# Editing a helical minibinder against a bacterial glutaredoxin

The target, a glutaredoxin family protein from an Actinomycetes bacterium: MRAVNDLPASRVQLIGKPECHLCDEAREVVQMVCDEMNVAFLERSILDDPDLYDEYWERIPVVLVDERVLEFWRINPERLRGALS

The starting binder, 77 residues long: SNEEKEEILKKIYEKREKKAKKRMKKYKEKLEEELKESEGEEAEEIKEEIDYNEAMMKERMEDNKDEFLKFLKELDD

The site combined the target's aromatic Tyr53, Trp57, Phe72 and Trp73 with acidic Asp54, Glu55 and Glu58 and basic Lys17, Arg59 and Arg74. Two binder helices covered it, the first contributing residues 16 to 27 and the second residues 48 onward. Every structure and binding effect described here was computed, not measured. Each round edited the parent, the best binder up to that point, and was compared with it.

## Round 1: p.Ala20Lys + p.Tyr52Arg + p.Arg60Trp

There was reason to expect that these edits made binding much weaker. No reliable complex emerged. In the parent, Ala20 had rested against target Trp57 and Glu58, Tyr52 against target Trp73 and Arg74, and Arg60 had hydrogen-bonded to the target backbone at Glu58 and Ile60. Crowding, charge repulsion and lost hydrogen bonds were all plausible causes.

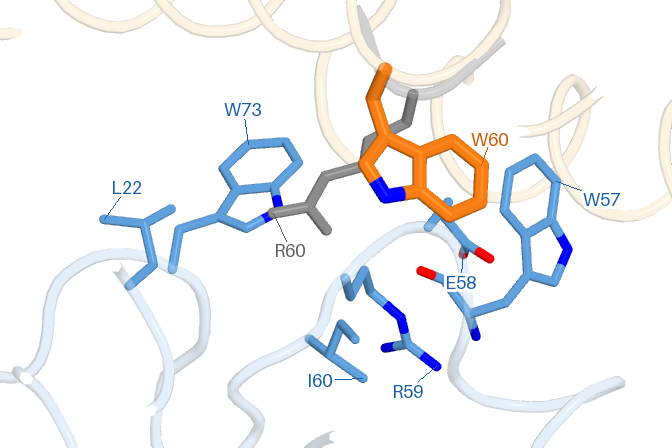
p.Arg60Trp overlaid on the parent's pose, with the old side chain gray, the new one orange, and target residues including Glu58 and Ile60 blue. These views use one predicted model apiece and draw its polar contacts as dashes; a bond that most other predictions lack is treated as absent in the text.

## Round 2: p.Arg16Leu + p.Glu48Asp + p.Arg60Met

This combination appeared to impair predicted binding. Leu16 lay against target Tyr53, Asp54 and Trp57 but could not replace arginine's salt bridge to Asp54. The shorter Asp48 scarcely reached target Arg74, and Met60 gave up the backbone hydrogen bonds for contact with target Trp73. New contacts elsewhere apparently did not compensate.

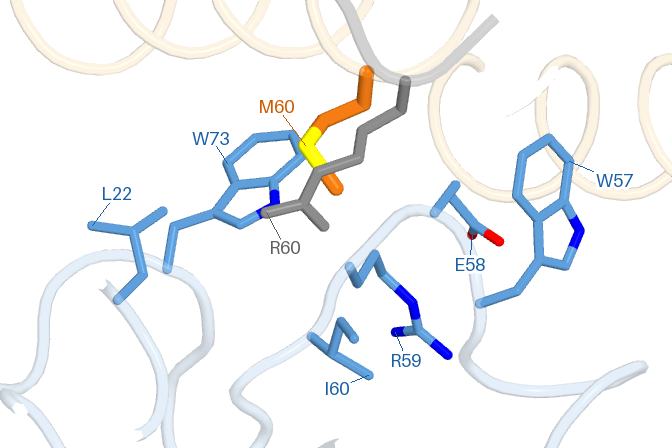
p.Arg60Met with target Glu58, Ile60 and Trp73.

## Round 3: p.Arg16Glu + p.Met57Phe

With these edits, predicted binding suffered severely. The complex could not be modelled with confidence. Glu16 would have faced target Asp54 with a like charge, while a rigid ring at binder position 57 may have fitted poorly where methionine had met target Glu58.

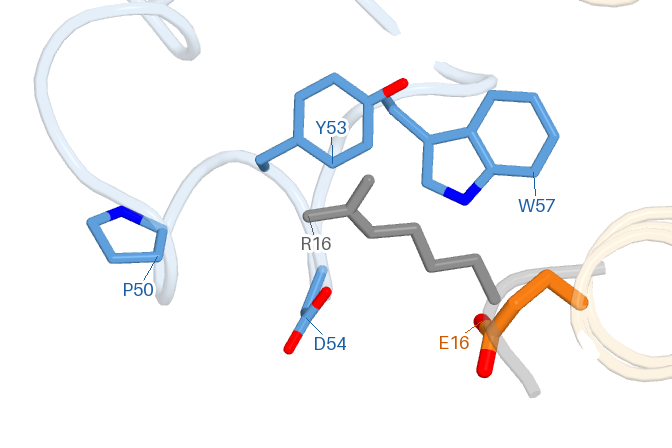
p.Arg16Glu with target Tyr53 and Asp54.

## Round 4: p.Met56Ala + p.Glu67Asn

There were grounds to expect far weaker binding from this pair. The binder found no dependable placement. Met56 had lain against target Trp73, whereas Glu67 had only grazed target Tyr53, so lost hydrophobic contact was the likelier, though unproven, explanation.

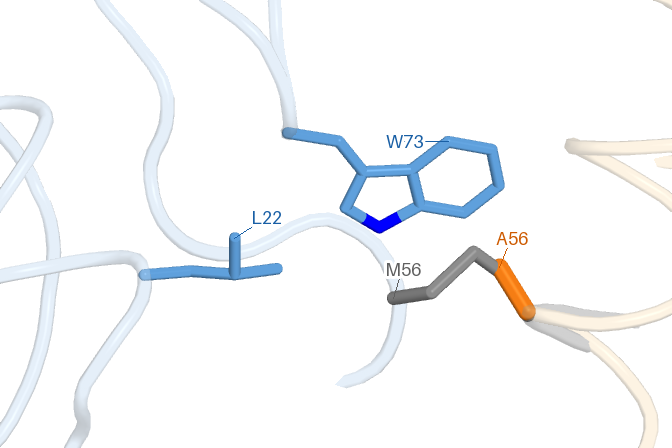
p.Met56Ala overlaid on the parent's pose, with target Leu22 and Trp73.

## Round 5: p.Tyr52Phe + p.Asn53Gly

These edits appeared to improve predicted binding, and the variant became the parent. Phe52 kept tyrosine's contacts with target Trp73 and Arg74, while Gly53 largely withdrew from Trp73. Binder Tyr27 now reached Trp73, Arg60 met target Trp57, and Asp63 paired with target Lys17. Removing polar groups beside the tryptophan may have let the helices settle, but neither edit was tested alone.

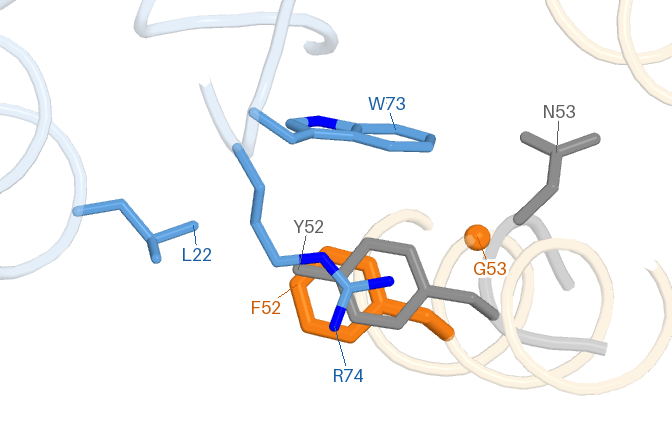
p.Tyr52Phe + p.Asn53Gly with target Leu22, Trp73 and Arg74.

## Round 6: p.Lys19Ala + p.Glu48Asp + p.Glu49Val

As for this set, predicted binding suffered heavily. No trustworthy arrangement was found. Lys19 had formed a salt bridge with target Asp54, and both glutamates with target Arg74. Removing two charges and shortening the side chain bearing another probably undermined both ends of the site.

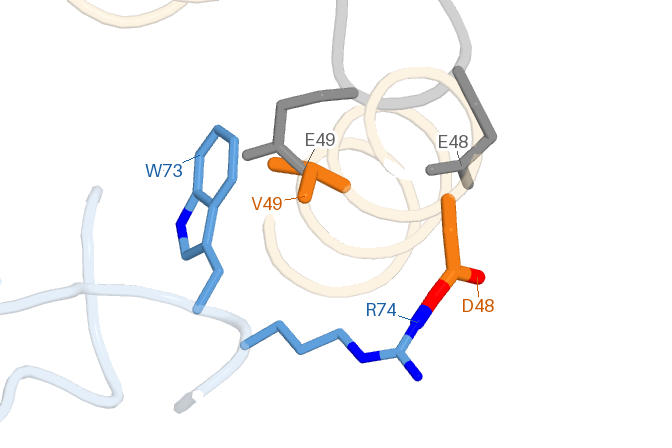
p.Glu49Val + p.Glu48Asp with target Trp73 and Arg74.

## Round 7: p.Arg16Met + p.Tyr27Ser

There was reason to expect that this pair weakened binding. Met16 stayed against target Tyr53 and Asp54 without the salt bridge. Ser27 was too small to cover target Phe72 and Trp73 as tyrosine had. Binder Glu49 also lost target Arg74, although residues farther along the second helix gained contacts.

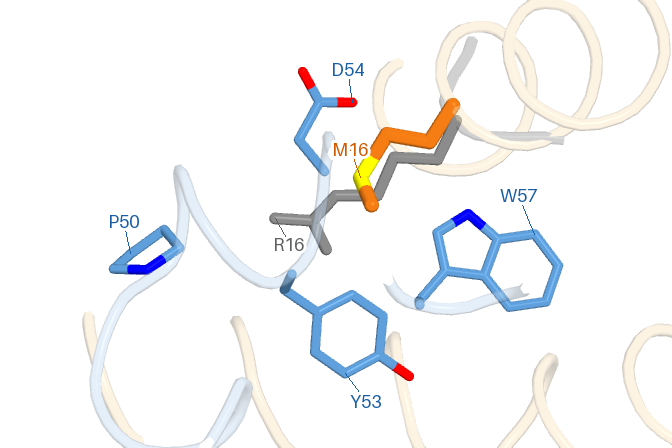
p.Arg16Met with target Tyr53 and Asp54.

## Round 8: p.Ala20Asp + p.Glu49Lys

These edits appeared to impair predicted binding greatly. The model gave no convincing complex. Both plausibly introduced repulsion, Asp20 beside target Glu58 and Lys49 opposite target Arg74, the former glutamate's partner.

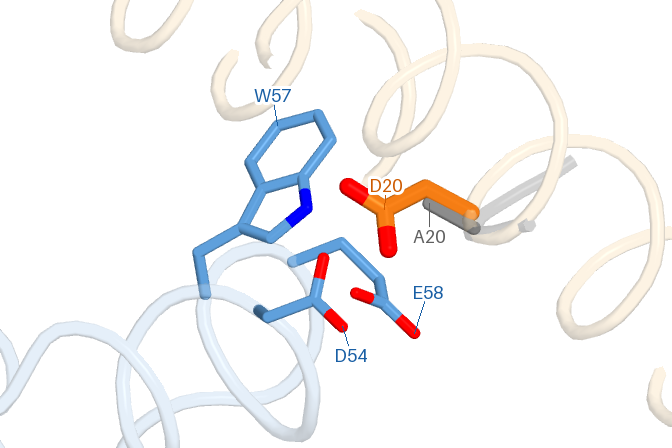
p.Ala20Asp overlaid on the parent's pose, with target Trp57 and Glu58.

## Round 9: p.Glu17Tyr + p.Arg23Gln

In this case, predicted binding suffered badly. Arg23 had hydrogen-bonded to the target backbone at Asp54 and Glu55 and paired with target Glu58; the shorter, neutral Gln23 merely brushed Glu58. Tyr17 made less contact with target Trp57 than glutamate had, and binder Lys19 lost its salt bridge. Dismantling the arginine's network was the most evident suspect.

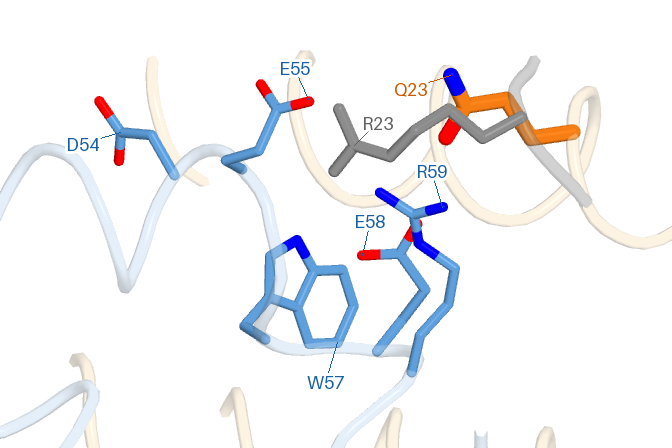
p.Arg23Gln with target Asp54, Glu55 and Glu58.

## Round 10: p.Glu17Leu + p.Ala20Gly + p.Asn64His

There was reason to expect stronger binding from these edits, and all three were carried forward. Leu17 offered target Trp57 a nonpolar neighbour, while Gly20 drew back from that ring. His64 retained asparagine's Trp57 contact and hydrogen bond to target Tyr53, and also leaned against the tyrosine.

Binder Arg16 gained hydrogen bonds with target Pro50 and Trp57, and Phe52 reached target Leu22, although Arg60 lost its bond to the target's Glu58 backbone. A better fit around Trp57 was a reasonable inference for the set as a whole.

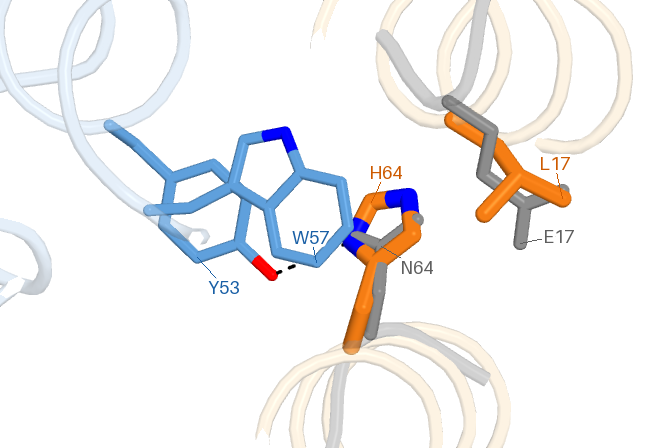
p.Asn64His + p.Glu17Leu with target Tyr53 and Trp57.

## Round 11: p.Lys19Arg + p.Tyr27Leu

This pair appeared to leave predicted binding essentially unchanged, and the parent was kept. Arg19 moved the salt bridge from target Asp54 to Glu55. Leu27 still covered target Phe72 and Trp73, suggesting that hydrophobic bulk could substitute for a ring. Binder Glu49 and Phe52 lost contacts without evident net cost.

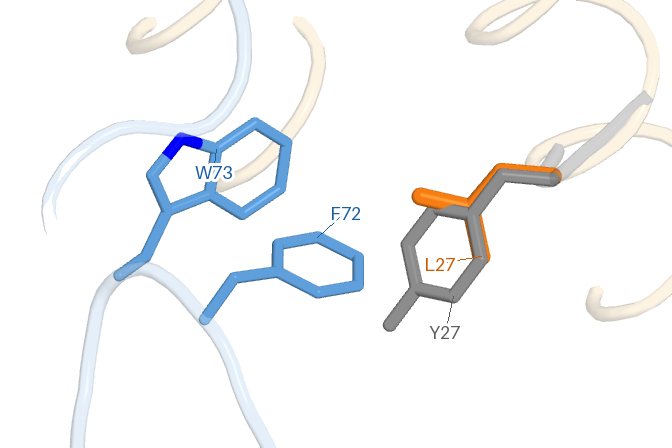
p.Tyr27Leu with target Phe72 and Trp73.

## Round 12: p.Phe52Tyr + p.Glu67Tyr

On the matter of these tyrosines, predicted binding was about the same, and neither was adopted. Tyr52 held target Trp73 and Arg74 but lost Leu22, while Tyr67 added target Tyr53 to an existing Leu47 contact. The changes may have offset each other, or both been minor.

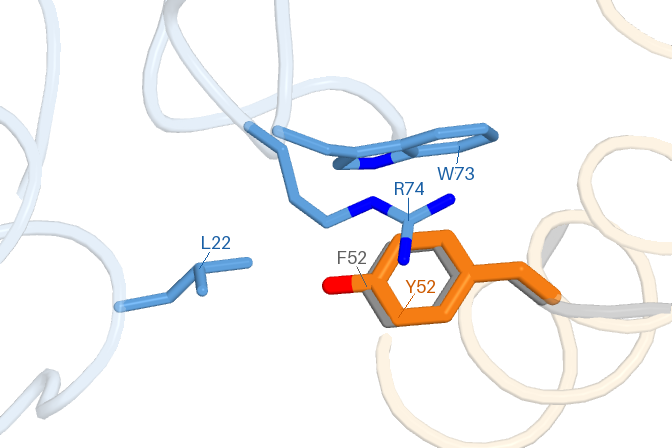
p.Phe52Tyr with target Leu22, Trp73 and Arg74.

## Round 13: p.Gly20Arg + p.Phe52Gln + p.Arg60Gly

There was cause to expect much weaker binding from this set. No credible binding geometry remained. Arg20 put bulk into a probably tight space by target Trp57, Gln52 removed the ring beside target Trp73, and Gly60 had no side chain to reach the target's Ile60 backbone.

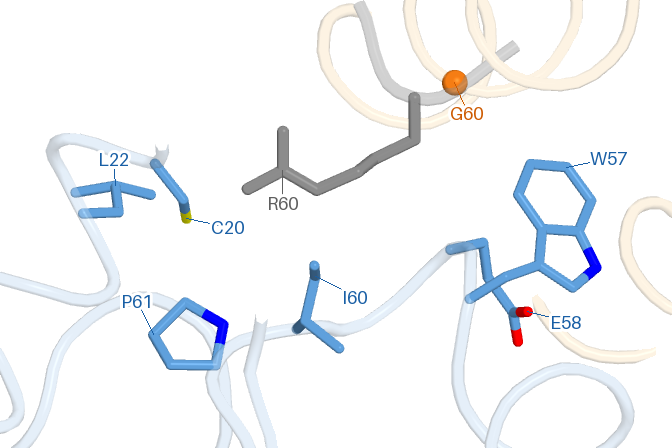
p.Arg60Gly overlaid on the parent's pose, with target Trp57, Glu58 and Ile60.

## Round 14: p.Arg16Phe + p.Glu48Tyr + p.Met57Asn

These edits appeared to impair predicted binding. Phe16 remained against target Tyr53 but lost the Asp54 salt bridge and Pro50 hydrogen bond. Tyr48 touched target Arg74 without pairing charges, and Asn57 abandoned methionine's contacts with target Trp57 and Glu58. Ring contact seemed a poor exchange for these interactions.

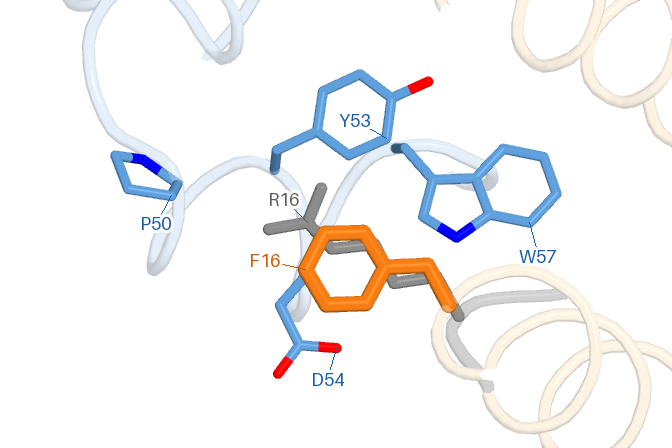
p.Arg16Phe with target Pro50, Tyr53 and Asp54.

## Round 15: p.Leu17Phe + p.His64Asp

With this pair, predicted binding suffered. Phe17 still met target Trp57, and Asp64 kept histidine's partners and its hydrogen bond to target Tyr53. Only binder Arg16's bond to the target's Pro50 backbone disappeared, so the contacts explained little.

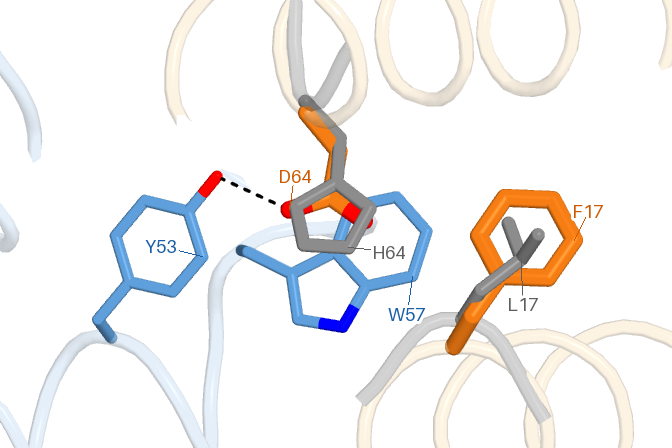
p.His64Asp + p.Leu17Phe with target Tyr53 and Trp57.

## Round 16: p.Lys19Ser + p.Asp63Ser

There was reason to expect that these serines made binding neither stronger nor weaker, so the parent stood. The salt bridges from position 19 to target Asp54 and from position 63 to target Lys17 vanished. Binder Glu67 took up Lys17 and hydrogen-bonded to target Tyr53, perhaps compensating.

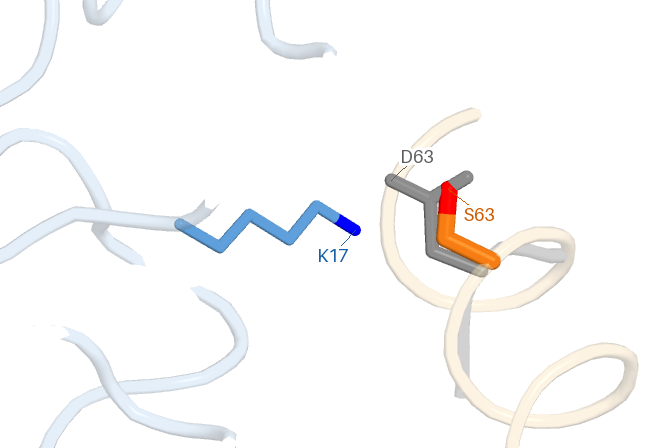
p.Asp63Ser with target Lys17.

## Round 17: p.Arg16His + p.Arg23His + p.Tyr27Glu

This combination appeared to impair predicted binding severely. His16 kept a hydrogen bond to target Asp54 but no salt bridge. His23 touched only target Arg59, forfeiting the arginine's network, and charged Glu27 left target Phe72 and Trp73. Binder Leu17 and Met61 also lost target Trp57.

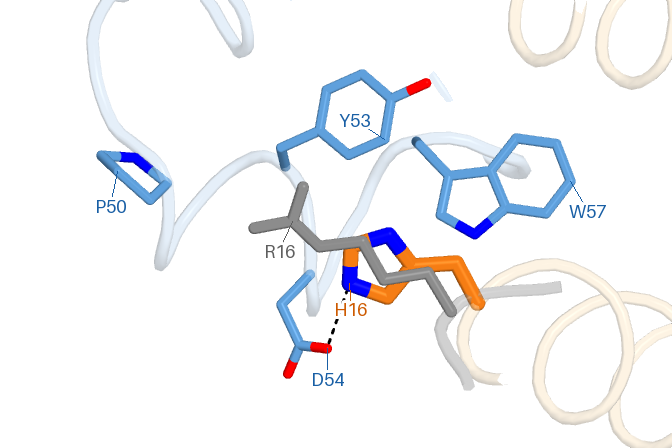
p.Arg16His with target Pro50, Tyr53, Asp54 and Trp57.

## What the target wants from a binder

The best design came from round 10 and carried p.Glu17Leu + p.Ala20Gly + p.Tyr52Phe + p.Asn53Gly + p.Asn64His. Its interface was modelled with confidence, and it was predicted to bind better than the start.

Its sequence: SNEEKEEILKKIYEKRLKKGKKRMKKYKEKLEEELKESEGEEAEEIKEEIDFGEAMMKERMEDHKDEFLKFLKELDD

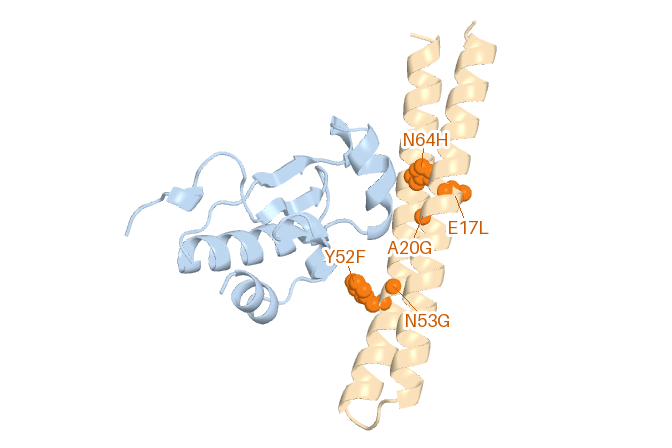
The final complex, with the target pale blue, the binder pale orange and side chains differing from the start as orange spheres.

Because edits always came in groups, preferences at single positions remained inferences. The predictions favored arginines at binder positions 16, 23 and 60, which combined reach with hydrogen bonding to the target backbone, the first two also pairing with target Asp54 and Glu58. They favored glutamates at 48 and 49, opposite target Arg74.

Around target Trp73, the models preferred hydrophobic cover: Met24, tyrosine or leucine at 27, an aromatic ring at 52 and Met56, with glycine at 53. Around target Trp57, they preferred Leu17, Met57, Met61 and His64, with minimal bulk at 20. Binder positions 19, 63 and 67 seemed more forgiving.

The predictions argued against large or charged residues at position 20, small or polar replacements for the hydrophobic cover, like charges facing target Asp54 or Arg74, and any replacement tried for the three arginines.